# Antibody variants against a DUF4406 protein

The target is a DUF4406 domain-containing protein from Atopobium. Its site is mostly helical, with adjoining loops and a little strand, and the binder is an antibody Fv.

Target sequence: MQLTNKRVYLSGPVTSAESLAQAHKAFELAEQRIATHDPKFIYNPMRNVSPYATHEQAMLICLNELTYHVGVSENHGPVVSESWRRPAFDVLVSLPGWCHSEGATIERIVAEACGIKCVNLSDIEFKKEL

Starting design: VH: QVQLQESGPGLVKPSETLSLTCTVSGFSVENYDLHWVRQAPGKGLEWLGVIDLLGFTHYNTPFTSRLTISVDTSKNQFSLKLSSVTAADTAVYYCAREDDEAPAHWGQGTLVTVSS VL: EIVLTQSPDFQSVTPKEKVTITCRASQSVLYFLHWYQQKPDQSPKLLIKHTSQSMSGIPSRFSGSGSGTDFTLTINSLEAEDAATYYCQQSHKYPETFGQGTKLEIK

Structure prediction before any mutation:
């Protein structure tokens, strides 16, 4: 799986992790792997949601970001296309253990429903430098 | 071609540590979530634990104090250590690689007998 | 811990007939329910993942359905090689758990 120039949404356990520090480390390690593919950007909820947000507030913020769309106005001949509504993300990448996390599972279901490609971190090749 | 193979001693004395290694080919251990599952003779499957590709472990509740799962990336192997074994730990032990949230590629299994 | 209860525990079935094996979870596992086949002296083989997604190379006579707490493995037109023990497994909550198994014999 190649992520070069892709707009990446990073999804995984936060509140179901053993600790907040462990969740931060997991997201950081995942970002490092993805960064080796030179994506256009990575949305990391650990960097973008207040640590003081409730679970419900964090879910509202994250789902708002995930389902955000960009407008593209296209005029092609006599009919204007309805293609102006596009997802802001090309791909959602799930961390290990996402299926044990209510929030990560909801995000994946929502992304799939919105036509955003969903992959697991294991689908992204990472080879150690030798 | 994805392959996994368990290895280790087939006989372990009570109170000692059971130690098994899973040697893999066709993939790198640091890129997948890796499971251990066991099956006592004539019984069903019992999930022991997982080490995820980021290095975090999760163990089945009865084993949290006795079980260690670890990865050796230089050898492309992962291992299981179960301390303070009893006859109840006699089983066939399987290693498995997870695909899409399910253990999908399994080793052949190795019987470990705990006997005094 | 999520308990998976399979029914029946055992069934002897005539070839070419339809077989239904059920798996009931003690609490919702959403769609994270998987089915395995295990023949004597062999490791488990994943047949169906995520309730209904057949693995590559699995005969089309195997299908899965259900959601939440109630799941079914269906084998249409049973073949002699289908004699095995079948397990369901959930991956929604730690610890991951297996059903007790359903043994099928072909008569």
């Amino acid at each position: 799986m190649q992520l070069t120039n892709k707009r990446v949404y990073l999804s995984g356990p936060v509140t179901s992790a053993e600790s907040l520090a462990q969740a931060h480390k997991a997201f950081e390690l995942a970002e490092q792997r993805i960064a080796t593919h030179d994506p256009k950007f990575i949305y990391n909820p650990m960097r973008n949601v207040s640590p003081y947000a409730t679970h419900e507030q964090a879910m509202l913020i994250c789902l708002n970001e995930l389902t955000y769309h960009v407008g593209v106005s296209e005029n092609h001949g006599p009919v204007v296309s309805e293609s102006w509504r596009r997802p802001a993300f090309d791909v959602l990448v799930s961390l290990p253990g996402w299926c044990h996390s209510e929030g990560a599972t909801i995000e994946r279901i929502v992304a799939e429903a919105c036509g955003i490609k969903c992959v697991n971190l294991s689908d992204i090749e990472f080879k150690k430098e030798l | 071609q994805v392959q996994l193979q368990e290895s280790g001693p087939g006989l372990v004395k009570p109170s000692e540590t059971l130690s098994l290694t899973c040697t893999v080919s066709g993939f790198s251990v640091e890129n997948y979530d890796l499971h251990w599952v066991r099956q006592a003779p004539g019984k069903g499957l019992e999930w022991l634990g997982v080490i995820d590709l980021l290095g975090f472990t999760h163990y089945n509740t009865p084993f949290t104090s006795r079980l260690t799962i670890s990865v050796d990336t230089s050898k492309n192997q992962f291992s299981l250590k179960l301390s303070s074994v009893t006859a109840a730990d006699t089983a066939v032990y399987y290693c498995a690689r997870e695909d899409d949230e399910a253990p999908a590629h399994w080793g052949q299994g190795t019987l470990v007998t705990v006997s005094s | 811990e999520i308990v998976l209860t399979q029914s029946p525990d055992f069934q002897s079935v005539t070839p070419k007939e339809k077989v239904t094996i059920t798996c009931r979870a003690s609490q919702s596992v959403l769609y994270f329910l998987h089915w395995y086949q295990q023949k004597p002296d062999q490791s488990p083989k994943l047949l169906i993942k995520h309730t209904s997604q057949s693995m590559s190379g699995i005969p089309s006579r195997f299908s899965g359905s259900g959601s939440g707490t109630d799941f079914t493995l269906t084998i249409n037109s049973l073949e002699a090689e289908d004699a095995a023990t079948y397990y369901c497994q959930q991956s929604h909550k730690y610890p991951e758990t297996f059903g007790q198994g359903t043994k099928l014999e072909i008569k």

Antibody residues are marked heavy or light and numbered sequentially along each chain. All structures and effects on binding described here are computed by a model, not measured in a laboratory. Each candidate is built on and compared with the incumbent, the best design so far.

## 1. Heavy L53F

Heavy Leu53 in CDR-H2 lies against target Arg33, Pro96, Leu121 and Ser122, with a backbone hydrogen bond to Arg33. How does phenylalanine fare here?

Prediction: It ranks far worse. The model finds no reliable pose, so the new contacts are unknown. The ring may be too bulky for this spot.

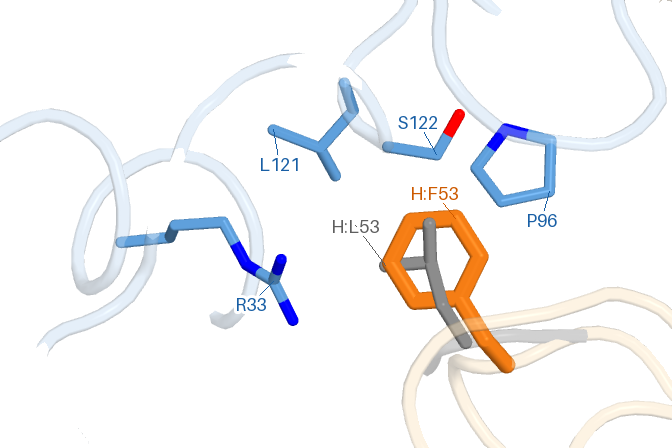
Heavy L53F, with the old side chain in gray, the new one in orange, and target Arg33, Pro96, Leu121 and Ser122 in blue. The close-ups each come from a single predicted structure, whose polar contacts are dashed; the text counts only contacts that most of the models share.

## 2. Light Y94L

Light Tyr94 in CDR-L3 rests on target His100. What happens when leucine replaces it?

Prediction: The calculation favors the substitution, and this candidate becomes the incumbent. Leucine keeps the His100 contact, although the backbone hydrogen bond from light Lys93 to that histidine disappears. A smaller nonpolar side chain may fit more comfortably beside the ring.

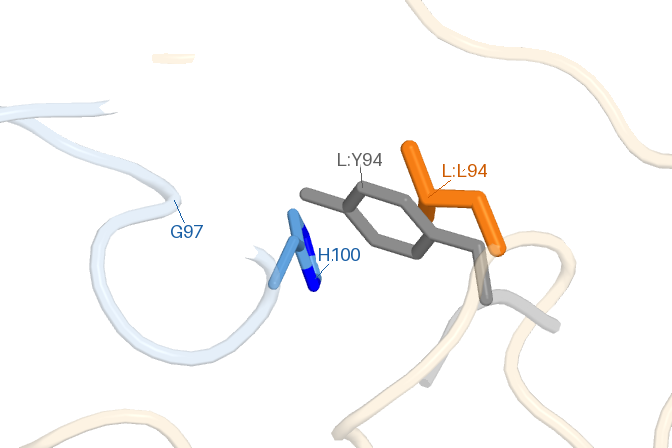
Light Y94L beside target Gly97 and His100.

## 3. Heavy L54I / light L94N

Heavy Leu54 in CDR-H2 meets target Ala26, Leu29, Pro96 and Leu121, while light Leu94 touches target His100. What do isoleucine and asparagine do in their places?

Prediction: The pair is strongly disfavored, and no dependable complex emerges. Isoleucine branches nearer the backbone and may fit the hydrophobic patch poorly, while asparagine gives up nonpolar surface. Either or both could be responsible.

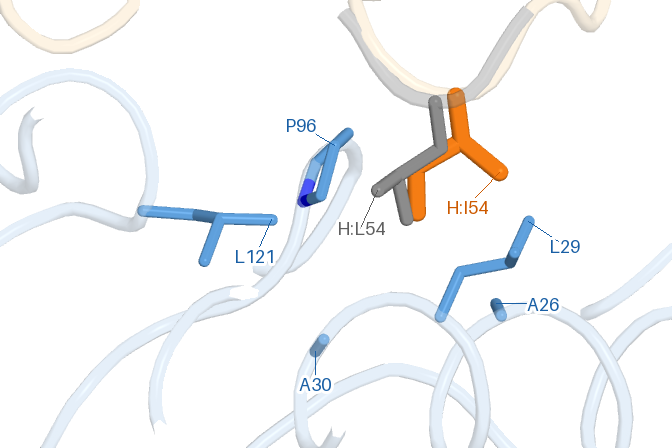
Heavy L54I among target Ala26, Leu29, Ala30, Pro96 and Leu121.

## 4. Heavy D33W

Heavy Asp33 in CDR-H1 only grazes target Pro96. What is the effect of tryptophan?

Prediction: It is predicted to diminish binding sharply. The antibody cannot be placed with confidence, so any explanation is tentative: the large indole may crowd the interface, or the lost carboxylate may matter.

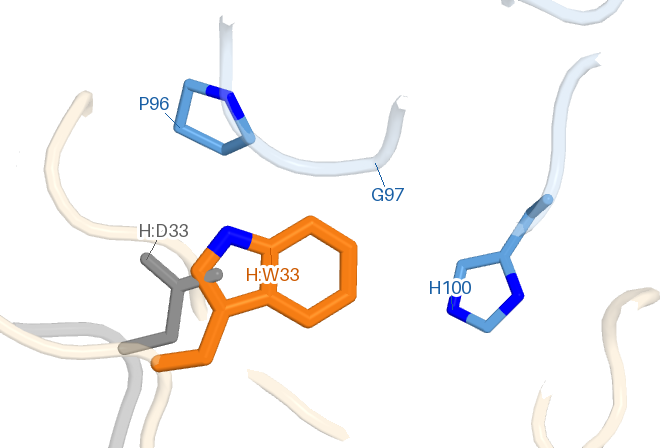
Heavy D33W near target Pro96, Gly97 and His100.

## 5. Light H92E

Light His92 in CDR-L3 hydrogen-bonds to the backbone of target Cys99 and has a backbone hydrogen bond to target His100. How does glutamate compare?

Prediction: This candidate ranks much lower, with an uncertain pose. A charged glutamate side chain cannot donate a hydrogen bond as histidine can, which might break the link to Cys99.

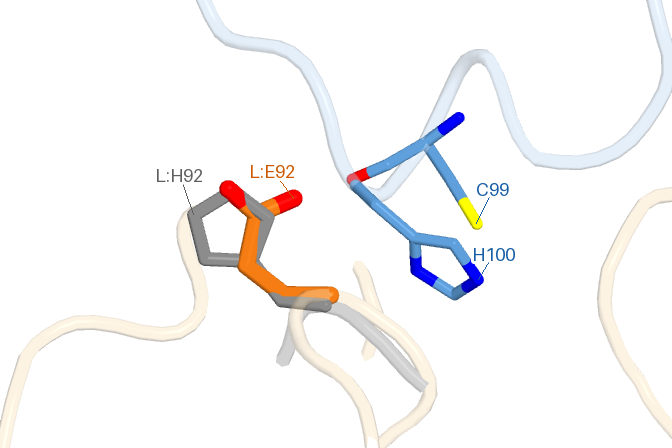
Light H92E, superimposed on the earlier design's pose, with target Cys99 and His100.

## 6. Light S91V

Light Ser91 in CDR-L3 makes a backbone hydrogen bond to target His100. What follows from a switch to valine?

Prediction: Valine is predicted to boost binding greatly, and it joins light Y94L in the incumbent. The same hydrogen bond persists, so the contacts do not explain the gain. Perhaps the branched, nonpolar side chain steadies the loop.

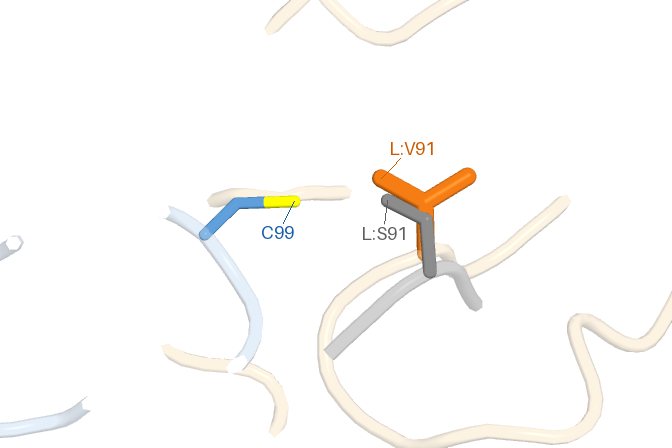
Light S91V next to target Cys99.

## 7. Heavy Y32G/F56L

Heavy Tyr32 in CDR-H1 leans on target Ser122, and heavy Phe56 in CDR-H2 covers the helical target residues Gln22, Lys25, Ala26 and Leu29. How does the design fare without these rings?

Prediction: It ranks worse. Glycine makes no lasting target contact, and leucine reaches only Ala26. Reduced packing is the likely cost, though it cannot be apportioned between the substitutions.

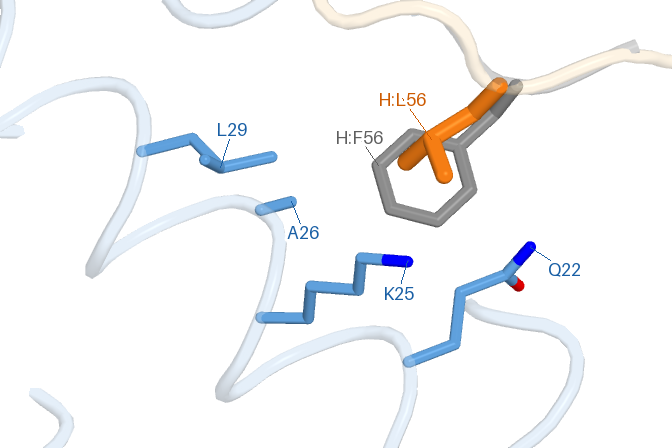
Heavy F56L facing target Gln22, Lys25, Ala26 and Leu29.

## 8. Heavy F56Y

The incumbent retains heavy Phe56 across target Gln22, Lys25, Ala26 and Leu29. What does adding a hydroxyl do?

Prediction: Tyrosine is disfavored by the calculation. It still meets Gln22 and Ala26 but loses Lys25 and Leu29, suggesting that the hydroxyl shifts the ring on the helix.

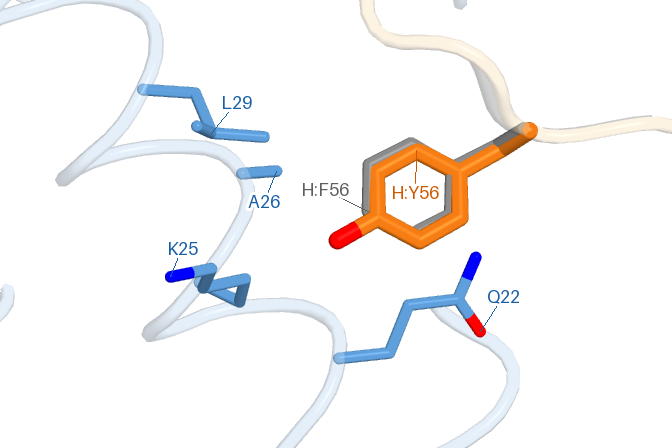
Heavy F56Y alongside target Gln22, Lys25, Ala26 and Leu29.

## 9. Heavy L54S

Heavy Leu54 occupies the patch formed by target Ala26, Leu29, Pro96 and Leu121. Where does a serine variant rank?

Prediction: Far lower than the incumbent. Serine merely brushes Ala26, Leu29 and Pro96. Heavy Leu53 also loses its backbone hydrogen bond to target Arg33, and heavy Phe56 leaves Leu29. A small polar group probably leaves the hydrophobic patch unfilled and loosens the surrounding loop.

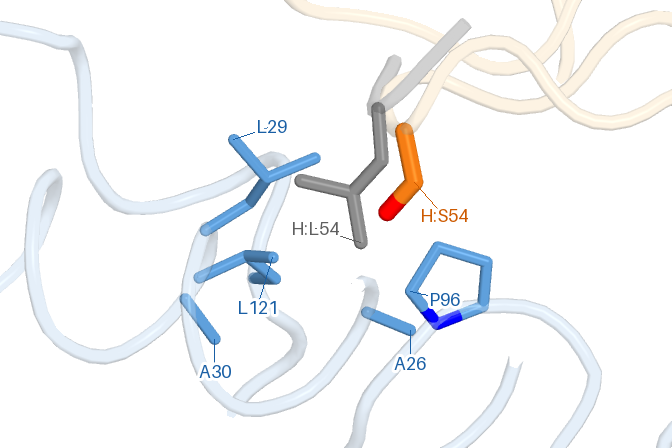
Heavy L54S with target Ala26, Leu29, Ala30, Pro96 and Leu121.

## 10. Heavy T57I

Heavy Thr57 in CDR-H2 has only glancing contact with target Glu18. Does isoleucine make a difference?

Prediction: The ranking is essentially unchanged, and the incumbent stays. Isoleucine has no consistent contact with the target, as might be expected at the edge of the interface.

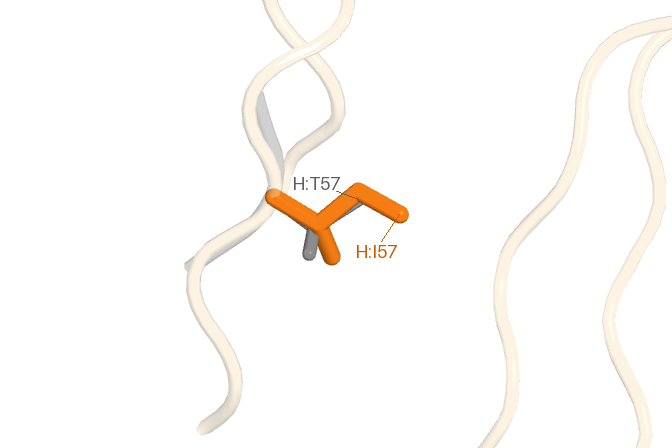
Heavy T57I, with no target residue near enough to draw.

## 11. Heavy L53F with light S91V/Y94L in place

Heavy Leu53 still contacts target Arg33, Pro96, Leu121 and Ser122. How does phenylalanine do with the current light chain?

Prediction: The calculation again strongly disfavors it. This time there is a pose, and the ring touches the same residues, but the backbone hydrogen bond to Arg33 is gone. So are the corresponding bond from heavy Glu30, the contact of heavy Tyr32 with Ser122, and that of heavy Phe56 with target Leu29. The extra bulk seems to push its neighbors off the target.

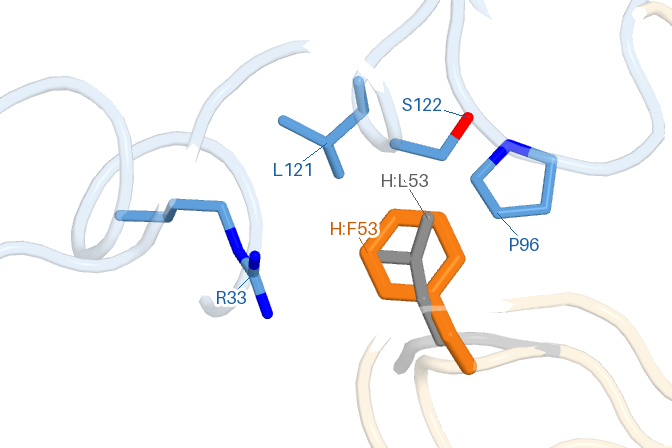
Heavy L53F amid target Arg33, Pro96, Leu121 and Ser122.

## 12. Heavy D33V/E101K

Heavy Asp33 skims target Pro96. Heavy Glu101 in CDR-H3 hydrogen-bonds to target Trp98 and Asn120 and lies against Trp98 and Cys99. What happens when both acids are replaced?

Prediction: The candidate ranks far worse. Valine scarcely reaches Pro96, and lysine keeps the packing without the hydrogen bonds. Heavy Phe56 also loses target Leu29. Lysine's inability to accept hydrogen bonds is a plausible cause, but removing heavy Asp33 could matter as much.

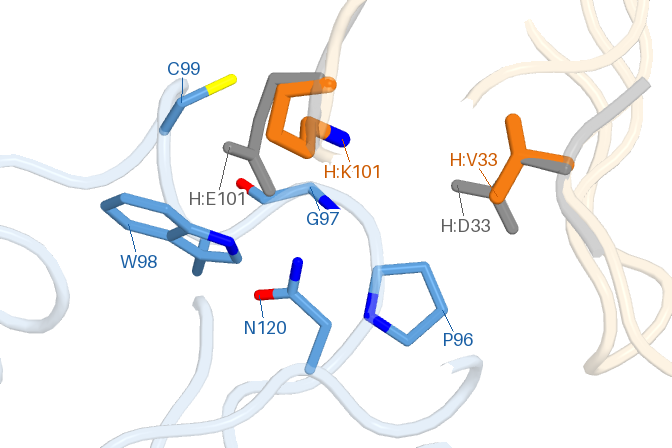
Heavy D33V/E101K with target Pro96, Gly97, Trp98, Cys99 and Asn120.

## 13. Heavy D99E / light Y31W

Heavy Asp99 in CDR-H3 has no stable target contact, and light Tyr31 in CDR-L1 just reaches target Trp98 and Ile109. What comes of enlarging both?

Prediction: The pair ranks higher, and both substitutions enter the incumbent. Heavy Glu99 still lacks a steady partner, whereas light Trp31 settles against target Thr105 and Ile109. The broader ring plausibly covers this helical surface better, but neither substitution is tested alone.

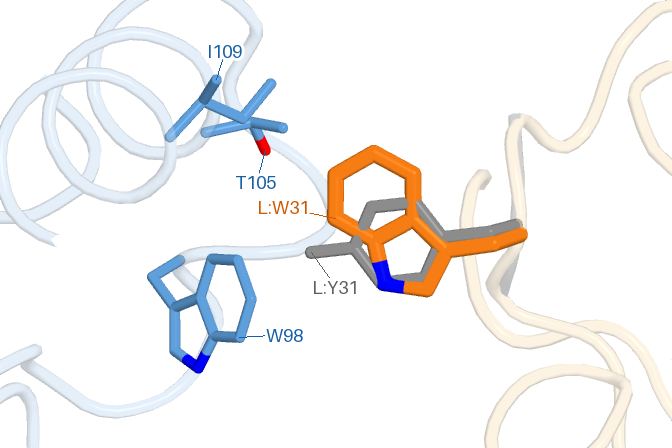
Light Y31W near target Trp98, Thr105 and Ile109.

## 14. Heavy D33K

Heavy Asp33 remains in marginal contact with target Pro96. What does reversing its charge do?

Prediction: Lysine is predicted to diminish binding greatly. It presses against Pro96, while heavy Asp100 gains a hydrogen bond to target Asn120 and escapes the like charge of target Asp123. However, heavy Glu101 loses its hydrogen bonds to target Trp98 and Asn120. Heavy Asp33 may therefore act indirectly, helping to position CDR-H3.

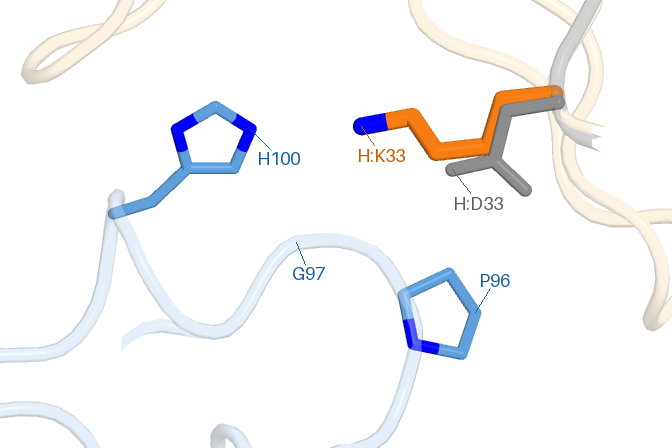
Heavy D33K beside target Pro96, Gly97 and His100.

## 15. Heavy N31T/F56Q

Heavy Asn31 in CDR-H1 hydrogen-bonds to target Arg33, and heavy Phe56 spans target Gln22, Lys25, Ala26 and Leu29. How do threonine and glutamine compare?

Prediction: The candidate ranks about level with the incumbent, which is kept. Threonine trades the Arg33 bond for contact with target Phe126. Glutamine touches Gln22 and Ala26 and hydrogen-bonds to the Gln22 backbone. Heavy Glu30, Leu54 and His58 gain contacts with target Phe126, Arg33 and Glu18, respectively. These gains may offset the losses.

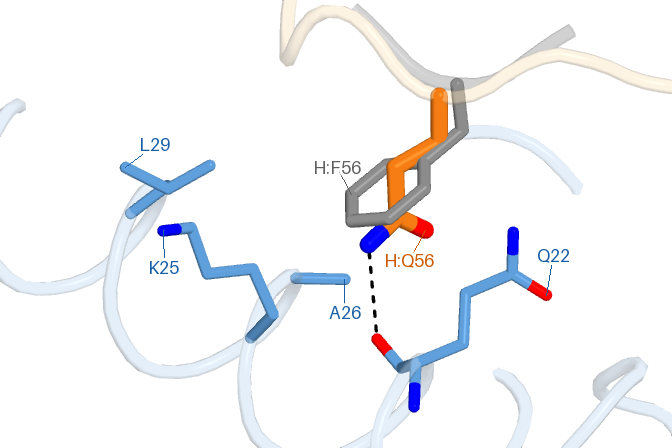
Heavy F56Q opposite target Gln22, Lys25, Ala26 and Leu29.

## What the predictions favor

Candidate 13 is the best overall. It carries heavy D99E and light Y31W/S91V/Y94L, ranks far better than the start, and has a confidently predicted interface.

Final design: VH: QVQLQESGPGLVKPSETLSLTCTVSGFSVENYDLHWVRQAPGKGLEWLGVIDLLGFTHYNTPFTSRLTISVDTSKNQFSLKLSSVTAADTAVYYCAREEDEAPAHWGQGTLVTVSS VL: EIVLTQSPDFQSVTPKEKVTITCRASQSVLWFLHWYQQKPDQSPKLLIKHTSQSMSGIPSRFSGSGSGTDFTLTINSLEAEDAATYYCQQVHKLPETFGQGTKLEIK

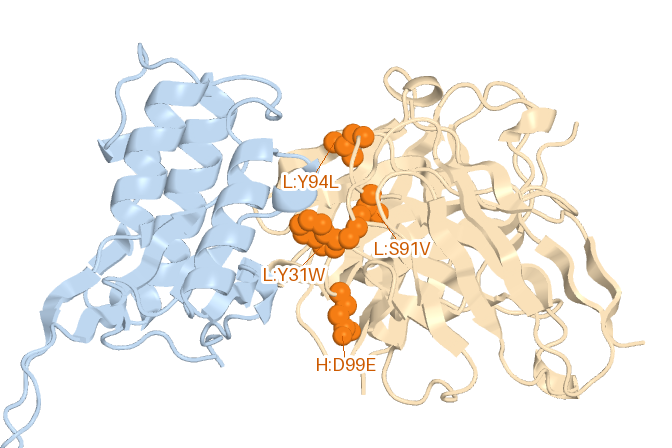
The final complex, with the target in pale blue, the antibody in pale orange, and side chains that differ from the start as orange spheres.

On the heavy chain, the predictions favor leucines at positions 53 and 54, covering the hydrophobic surface around target Pro96 and Leu121. Phenylalanine suits heavy position 56, although glutamine does about as well alongside heavy N31T. They also favor keeping heavy Asp33, despite its minimal contact, and probably heavy Glu101 as a hydrogen-bond acceptor for target Trp98 and Asn120.

On the light chain, they favor nonpolar Val91 and Leu94 around His92, in the loop that holds target Cys99 and His100. Light Phe32, never varied, lies against target Trp98, Cys99 and Thr105. Light Trp31 extends that aromatic cover to target Ile109 and is favored together with heavy Glu99.

The calculations argue against phenylalanine at heavy 53, serine at heavy 54, tyrosine at heavy 56, bulky or positive residues at heavy 33, and glutamate at light 92.